Researcher: The target is Cortexillin II from Oscillospiraceae.

Target sequence: MARPKKPVNYVEELQKIEMQITRHKSSIKELEVQRKKLLEEKKSKEMGMLYEAIQTSGKTVKEVLSTLGT

Starting binder sequence: SMSDREIARLLMRLHIEDFAEGEERDKYKEIVRKNSKEEAAEILLELFFENNPEARELNGDSPRAKRVITEIFKEYIEERQ

Predicted structure:
């Protein structure tokens, strides 16, 4: 004689999945904030490096840009 | 220390960022949304030159410079996904 199958509580299982989706969306948002912050910090550092490099080179911006193709 | 080429590349990168984040930001986003990264970079190169005539004057006739600029566009697109 086969045992009856356990019933699935679909409402509860769907609620668990929705809670996980919400948690994952929140984690994605936090990572997006971190990425934006890191990109801003990288740009700020690169601007400082560029300023120093141009000052040391003694070249104008136009002279610097003209070397891109060489 | 940075070589002249490295300085030029970094300076061009900042010009590209200002372009992509400035008045043409909506057009930039649409081009990236509608196209592959490679196709977007080619379209953006031309749009960039239209909006930055000095850059076109200095670099528009150099295949090497245009290749560098499209590579910078591709890097920028990947970082902002």
């Amino acid at each position: 004689m086969a045992r009856p199958k356990k019933p699935v509580n679909y409402v509860e299982e769907l609620q668990k999945i929705e809670m996980q989706i919400t948690r994952h969306k929140s984690s994605i948002k936090e990572l997006e904030v971190q990425r934006k912050k890191l990109l801003e910090e990288k740009k700020s550092k690169e601007m400082g490096m560029l300023y120093e490099a141009i000052q040391t080179s003694g070249k104008t911006v136009k002279e610097v840009l003209s070397t891109l193709g060489t | 220390s940075m070589s002249d080429r490295e300085i030029a590349r970094l300076l061009m990168r900042l010009h590209i960022e200002d372009f992509a984040e400035g008045e043409e930001r909506d057009k930039y986003k649409e081009i990236v949304r509608k196209n592959s990264k490679e196709e977007a970079a080619e379209i953006l190169l031309e749009l960039f030159f239209e909006n930055n005539p000095e850059a076109r004057e200095l670099n528009g006739d150099s295949p090497r410079a245009k290749r560098v600029i499209t590579e910078i566009f591709k890097e920028y697109i990947e970082e902002r996904q």

Modeller: The structures and binding effects discussed here are computed rather than measured, so they may be mistaken.

Researcher: What does M12E/I69M do to the binder?

Modeller: It is computed to be strongly unfavorable. The binder's Met12 and Ile69 both rest against the target's Leu68, and the mutant has no reliable docked position. A charged glutamate beside that leucine is a plausible cause, but the two mutations cannot be separated.

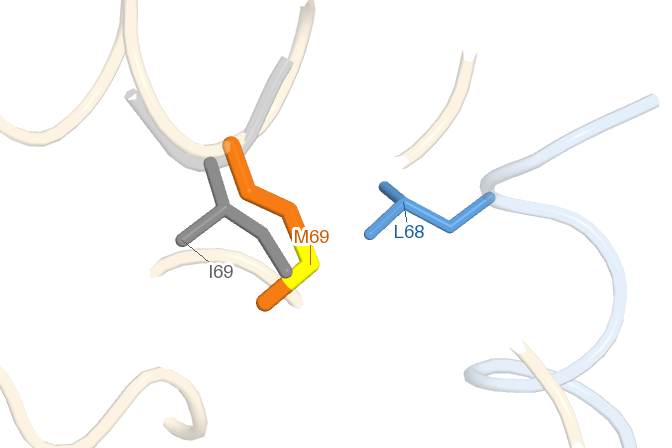
I69M, overlaid on the earlier pose near target Leu68, with the old side chain gray, the new one orange and target residues blue. Only one of the repeated predictions is pictured each time, with dashes for its possible hydrogen bonds; the description keeps to bonds found in a majority of the models.

Researcher: And M2Y/R5G/I7V/E79A?

Modeller: This mutant is computed to be very unfavorable too, and its placement is uncertain. In the starting binder, Arg5 hydrogen-bonds to the target's Thr70 backbone, Ile7 touches target Ala53 and Val64, and Glu79 pairs with target Lys42. Shortening these side chains could cost both polar and nonpolar contacts. Binder Met2 only grazes the target.

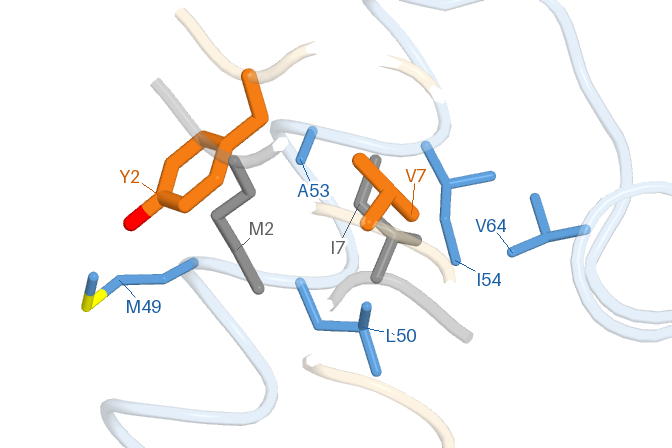
I7V and M2Y beside target Met49, Leu50, Ala53, Ile54 and Val64.

Researcher: What about N59L, on the binder's fourth helix?

Modeller: That is computed to be favorable, and it becomes the best design so far. Asn59 lies against the target's Leu68, whereas Leu59 meets target Leu65. A nonpolar side chain may suit this leucine-rich patch better. Contacts shift elsewhere too, with binder Arg5 gaining a hydrogen bond to the target's Thr67 backbone.

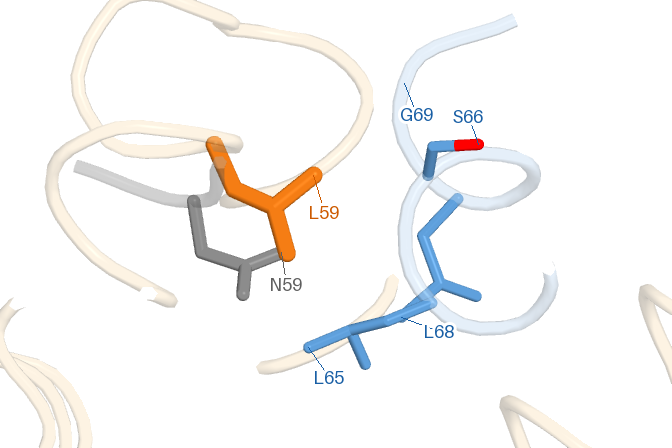
N59L with target Leu65, Ser66, Leu68 and Gly69.

Researcher: With Leu59 in place, what does the binder's T70I do?

Modeller: The effect is computed to be neutral, so the mutation is not kept. Neither threonine nor isoleucine makes lasting contact with the target from this spot on the fifth helix.

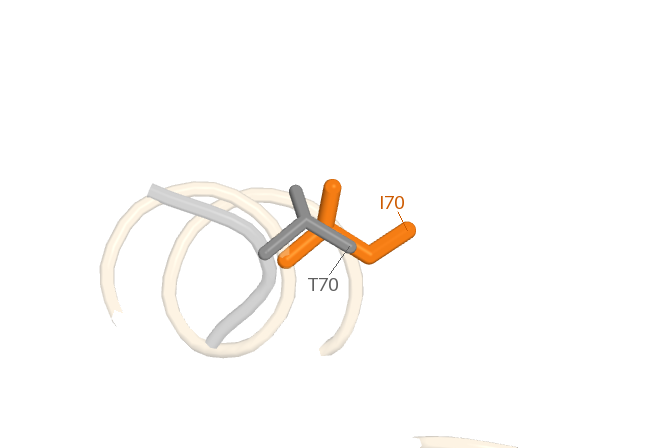
T70I on the binder, with no target residue near enough to draw.

Researcher: How does L10Q/R64K fare?

Modeller: The pair is computed to be favorable and is carried forward. The binder's Gln10 touches target Leu50 as the leucine does, and Lys64 preserves the arginine's hydrogen bond to the target's Thr70 backbone. Elsewhere, binder Ala8 and Leu14 pick up target Leu65 and Met47, respectively, while binder Leu59 loses Leu65. These mixed shifts do not clearly explain the gain.

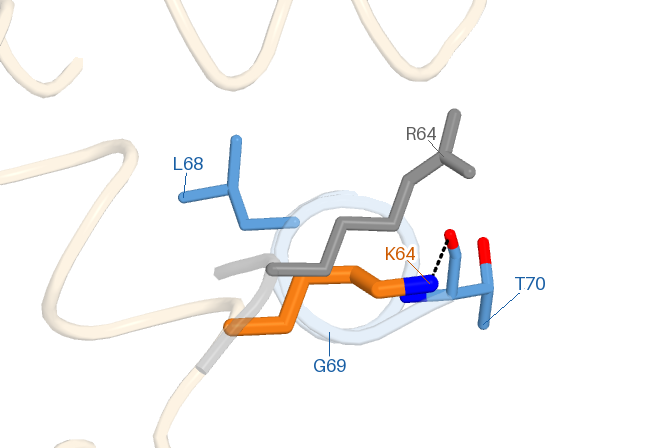
R64K beside target Leu68, Gly69 and Thr70.

Researcher: What happens with D18L, on the first helix?

Modeller: Against the best design so far, it is computed to be sharply unfavorable. The binder's Asp18 forms a salt bridge with the target's Lys43. Leucine still touches that lysine but cannot balance its charge, which suggests that the charge pairing matters more than contact alone.

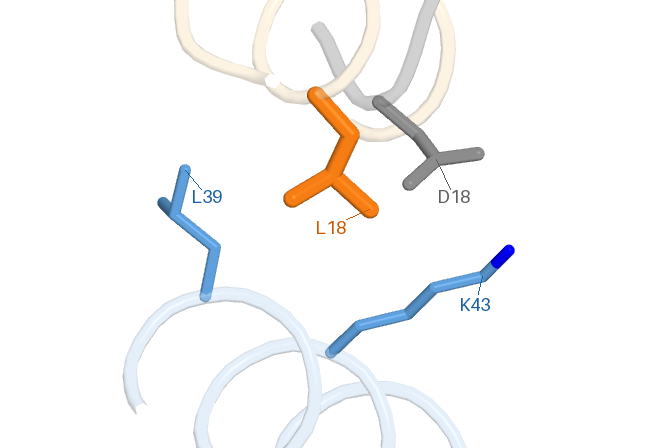
D18L with target Leu39 and Lys43.

Researcher: And L11P, in the same helix?

Modeller: Proline there is computed to be highly unfavorable. The binder's Leu11 nestles among target Met47, Leu50 and Tyr51, while the mutant has no dependable binding pose. Proline gives up that nonpolar reach and lacks the backbone NH needed for helical hydrogen bonding, so it probably harms both the packing and the helix.

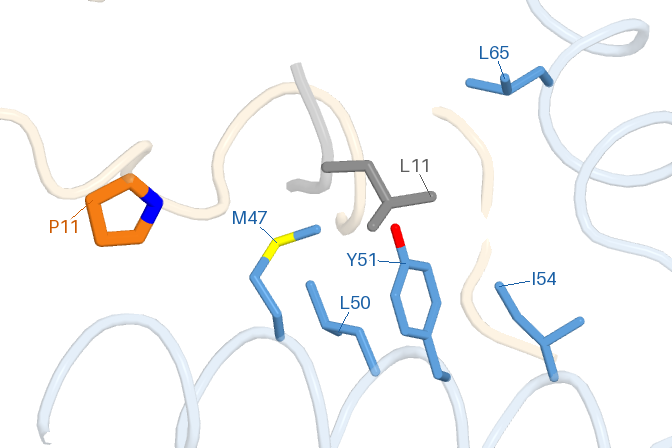
L11P, overlaid on the earlier pose, with target Met47, Leu50, Tyr51, Ile54 and Leu65.

Researcher: Does E54D make a difference?

Modeller: It is computed to be about neutral and is left behind. The binder's Glu54 only brushes target Lys62, and the shorter aspartate makes no steady contact, so there seems little to lose.

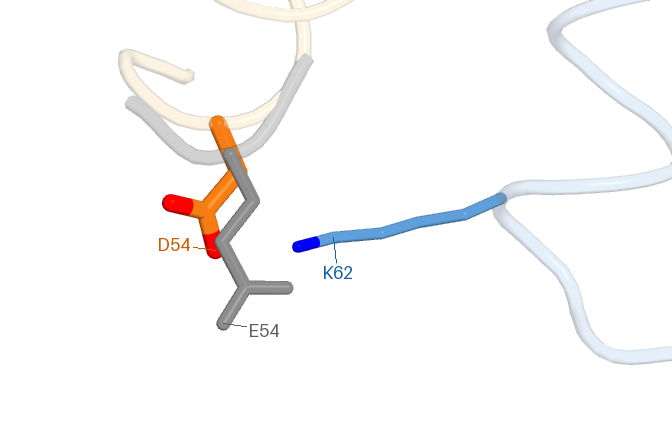
E54D near target Lys62.

Researcher: What comes of L14V/H15G/D26E/A55I?

Modeller: Together they are computed to be favorable, giving a new best design so far. The binder's Ile55 reaches target Leu65, where alanine has no stable contact. Binder Val14 keeps target Met47 but gives up Glu46 and Leu50, and positions 15 and 26 have no persistent target contact before or after. The added nonpolar packing may help, though no single mutation can be credited.

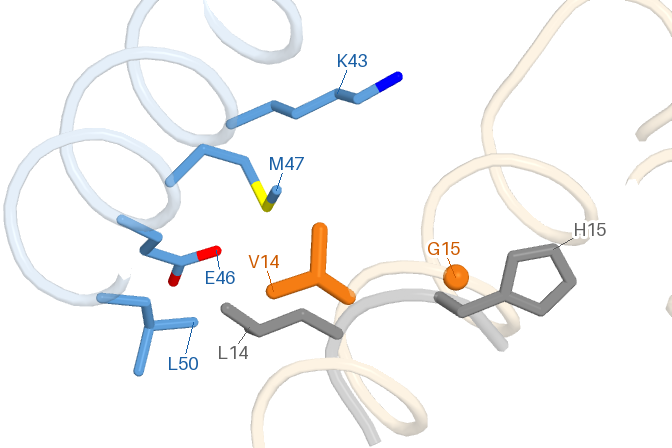
L14V and H15G with target Lys43, Glu46, Met47 and Leu50.

Researcher: On that design, what about L58V?

Modeller: The swap is computed to be neutral, and the binder keeps Leu58. Valine holds the same contacts with target Lys62 and Leu65 and adds Ser66, so either nonpolar side chain appears adequate.

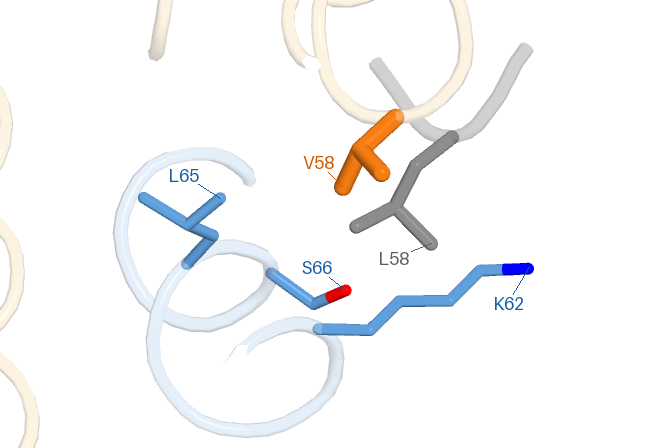
L58V beside target Lys62, Leu65 and Ser66.

Researcher: How about A8Y/K64L?

Modeller: This combination is computed to be markedly unfavorable. The binder's Ala8 fits against target Val64, Leu65 and Leu68, and tyrosine loses Val64. Binder Leu64 touches target Leu68 but cannot make the lysine's hydrogen bond to the Thr70 backbone. Binder Met12 and Ala65 also come away from Leu68, as might happen if the large ring pushed the surfaces apart.

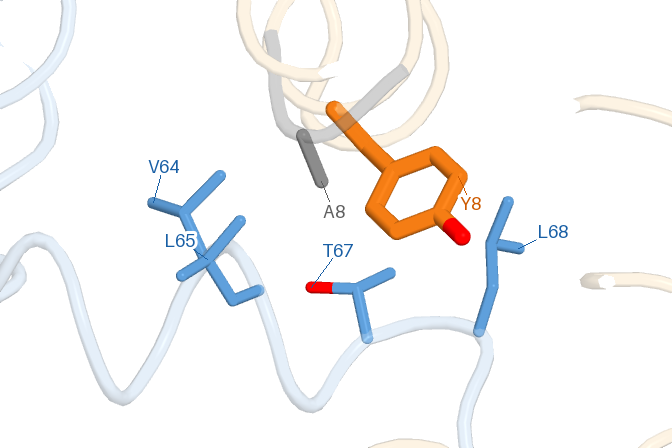
A8Y with target Val64, Leu65, Thr67 and Leu68.

Researcher: What is the result for D4E/I7K/V14L/L58Q?

Modeller: It is computed to be unfavorable by a wide margin. The binder's Glu4 lacks the aspartate's salt bridge to target Lys59. Binder Lys7 brings charge to a nonpolar patch and loses target Ile54 and Val64. Binder Gln58 trades its packing for hydrogen bonds to target Tyr51 and the Val61 backbone. Restoring binder Leu14 recovers target Glu46 and Leu50, evidently without making up for the rest.

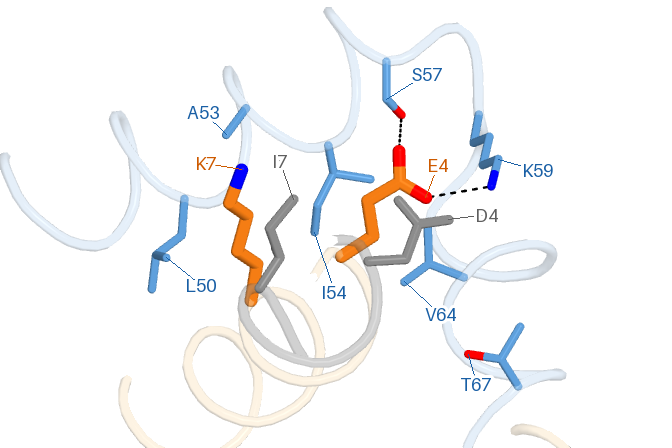
I7K and D4E with target Leu50, Ala53, Ile54, Lys59 and Val64.

Researcher: And D4E/I7F/E21L/K64M?

Modeller: These are also computed to be strongly unfavorable. Here the binder's Glu4 keeps the salt bridge to target Lys59, and Phe7 touches the same residues as isoleucine. However, binder Leu21 loses the salt bridge to target Arg35, and Met64 loses the hydrogen bond to the target's Thr70 backbone. Those polar losses are plausible causes, although the ring's bulk could contribute.

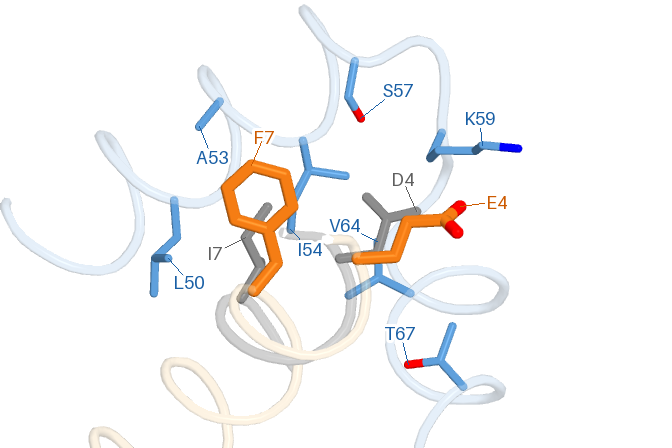
I7F and D4E with target Ala53, Ile54, Lys59, Val64 and Thr67.

Researcher: What does A8Y do alone?

Modeller: Even alone it is computed to be severely unfavorable, with no trustworthy docked arrangement. Tyrosine at binder position 8 is therefore enough to spoil the predicted binding. The space that alanine occupies against target Val64, Leu65 and Leu68 is probably too tight for a ring.

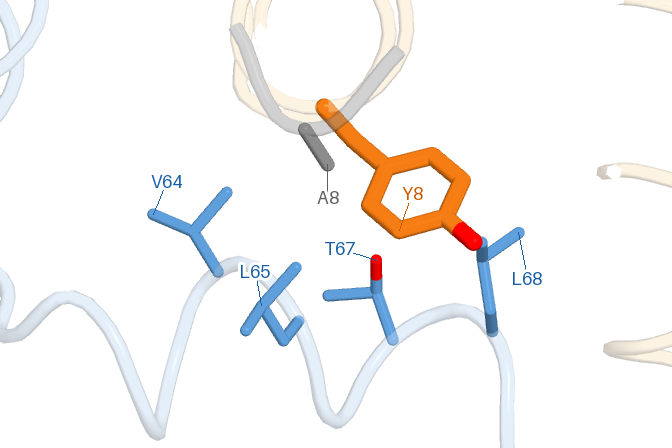
A8Y beside target Val64, Leu65, Thr67 and Leu68.

Researcher: What if K64R restores the binder's original arginine?

Modeller: The reversal is computed to be neutral, so Lys64 stays. Both side chains hydrogen-bond to the target's Thr70 backbone and seem interchangeable. This hints that the earlier gain from L10Q/R64K owes more to Gln10, though the surrounding design now differs.

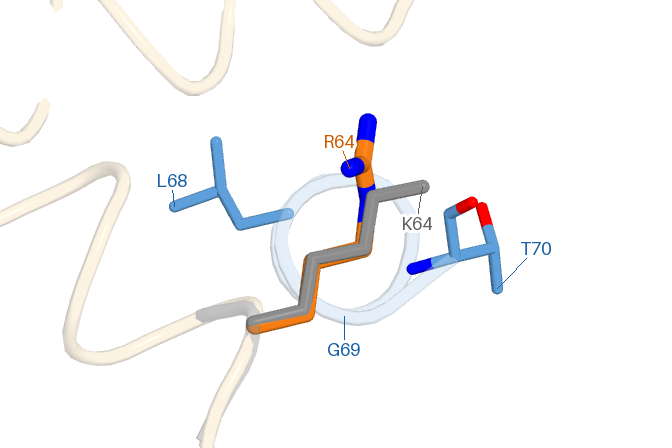
K64R with target Leu68, Gly69 and Thr70.

Researcher: How does V14I/I55L/L59N/K66R compare?

Modeller: Overall it is computed to be neutral and is not adopted. The binder's Ile14 keeps target Met47 and adds Glu46, Leu55 still meets target Leu65, and position 66 has no regular contact either way. Binder position 59 now only skims the target as either leucine or asparagine, so leucine's earlier advantage may depend on its neighbors.

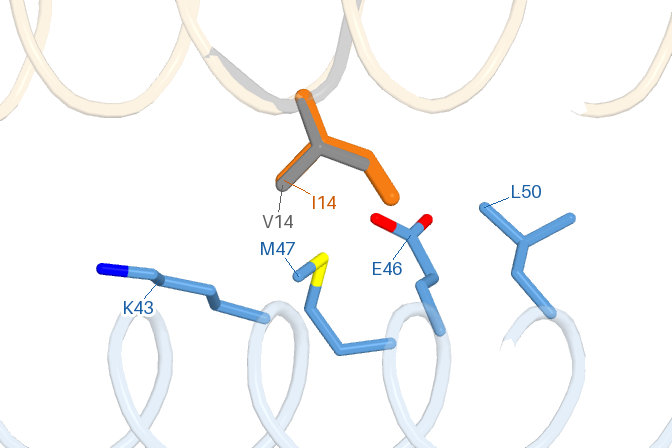
V14I with target Lys43, Glu46, Met47 and Leu50.

Researcher: And S62H, in a binder loop?

Modeller: Histidine there is computed to be neutral, and serine is retained. The binder's Ser62 has only a fleeting contact with target Gly69, and histidine makes no steady one.

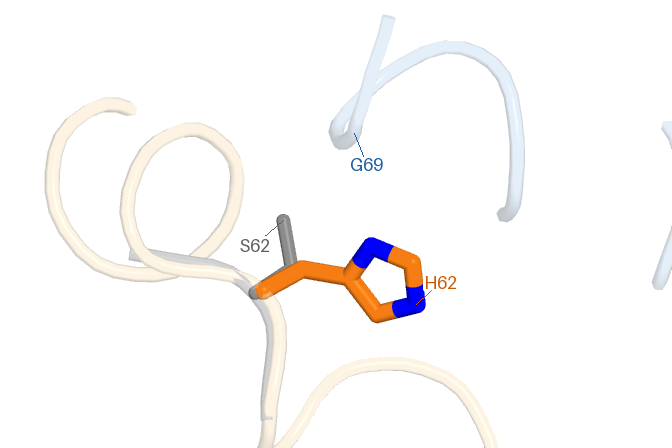
S62H near target Gly69.

Researcher: Which design is best overall?

Modeller: The one carrying L10Q/L14V/H15G/D26E/A55I/N59L/R64K. Relative to the start, it is computed to be far more favorable, with a confidently predicted interface.

Final binder sequence: SMSDREIARQLMRVGIEDFAEGEEREKYKEIVRKNSKEEAAEILLELFFENNPEIRELLGDSPKAKRVITEIFKEYIEERQ

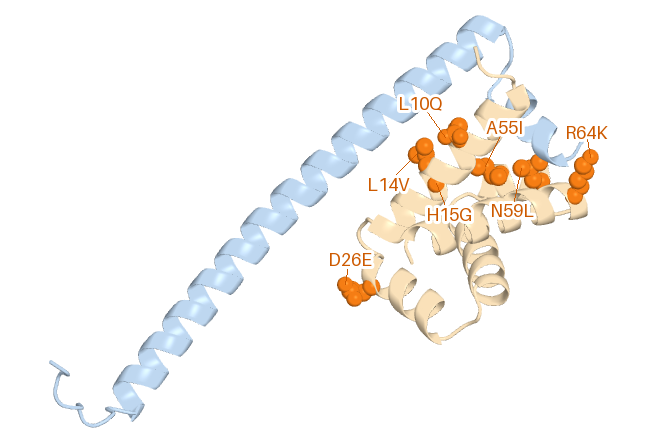
The final complex, with the target pale blue, the binder pale orange and side chains that differ from the start as orange spheres.

Researcher: What does this target want from a binder?

Modeller: The predictions favor nonpolar cover for the target's Met47, Leu50, Ile54, Val64, Leu65 and Leu68. The binder's first helix supplies much of it through Ile7, a small Ala8, Leu11, Met12 and Val14, with polar Gln10 accepted beside target Leu50. Binder Ile55 and Leu58 cover target Leu65, where similar aliphatic side chains are tolerated, while binder Ala65 and Ile69 meet target Leu68.

Around that core, the predictions favor acidic binder residues facing the target's positive charges: Asp18 with Lys43 most clearly, then Asp4 with Lys59 and Glu21 with Arg35. They also favor lysine or arginine at binder position 64 to reach the target's Thr70 backbone.

The clearest things to avoid in the binder are a bulky ring at position 8, proline at 11 and a nonpolar replacement for Asp18. Charge at 7 or 12 and nonpolar residues at 21 or 64 also look risky, though that evidence comes only from combined mutations.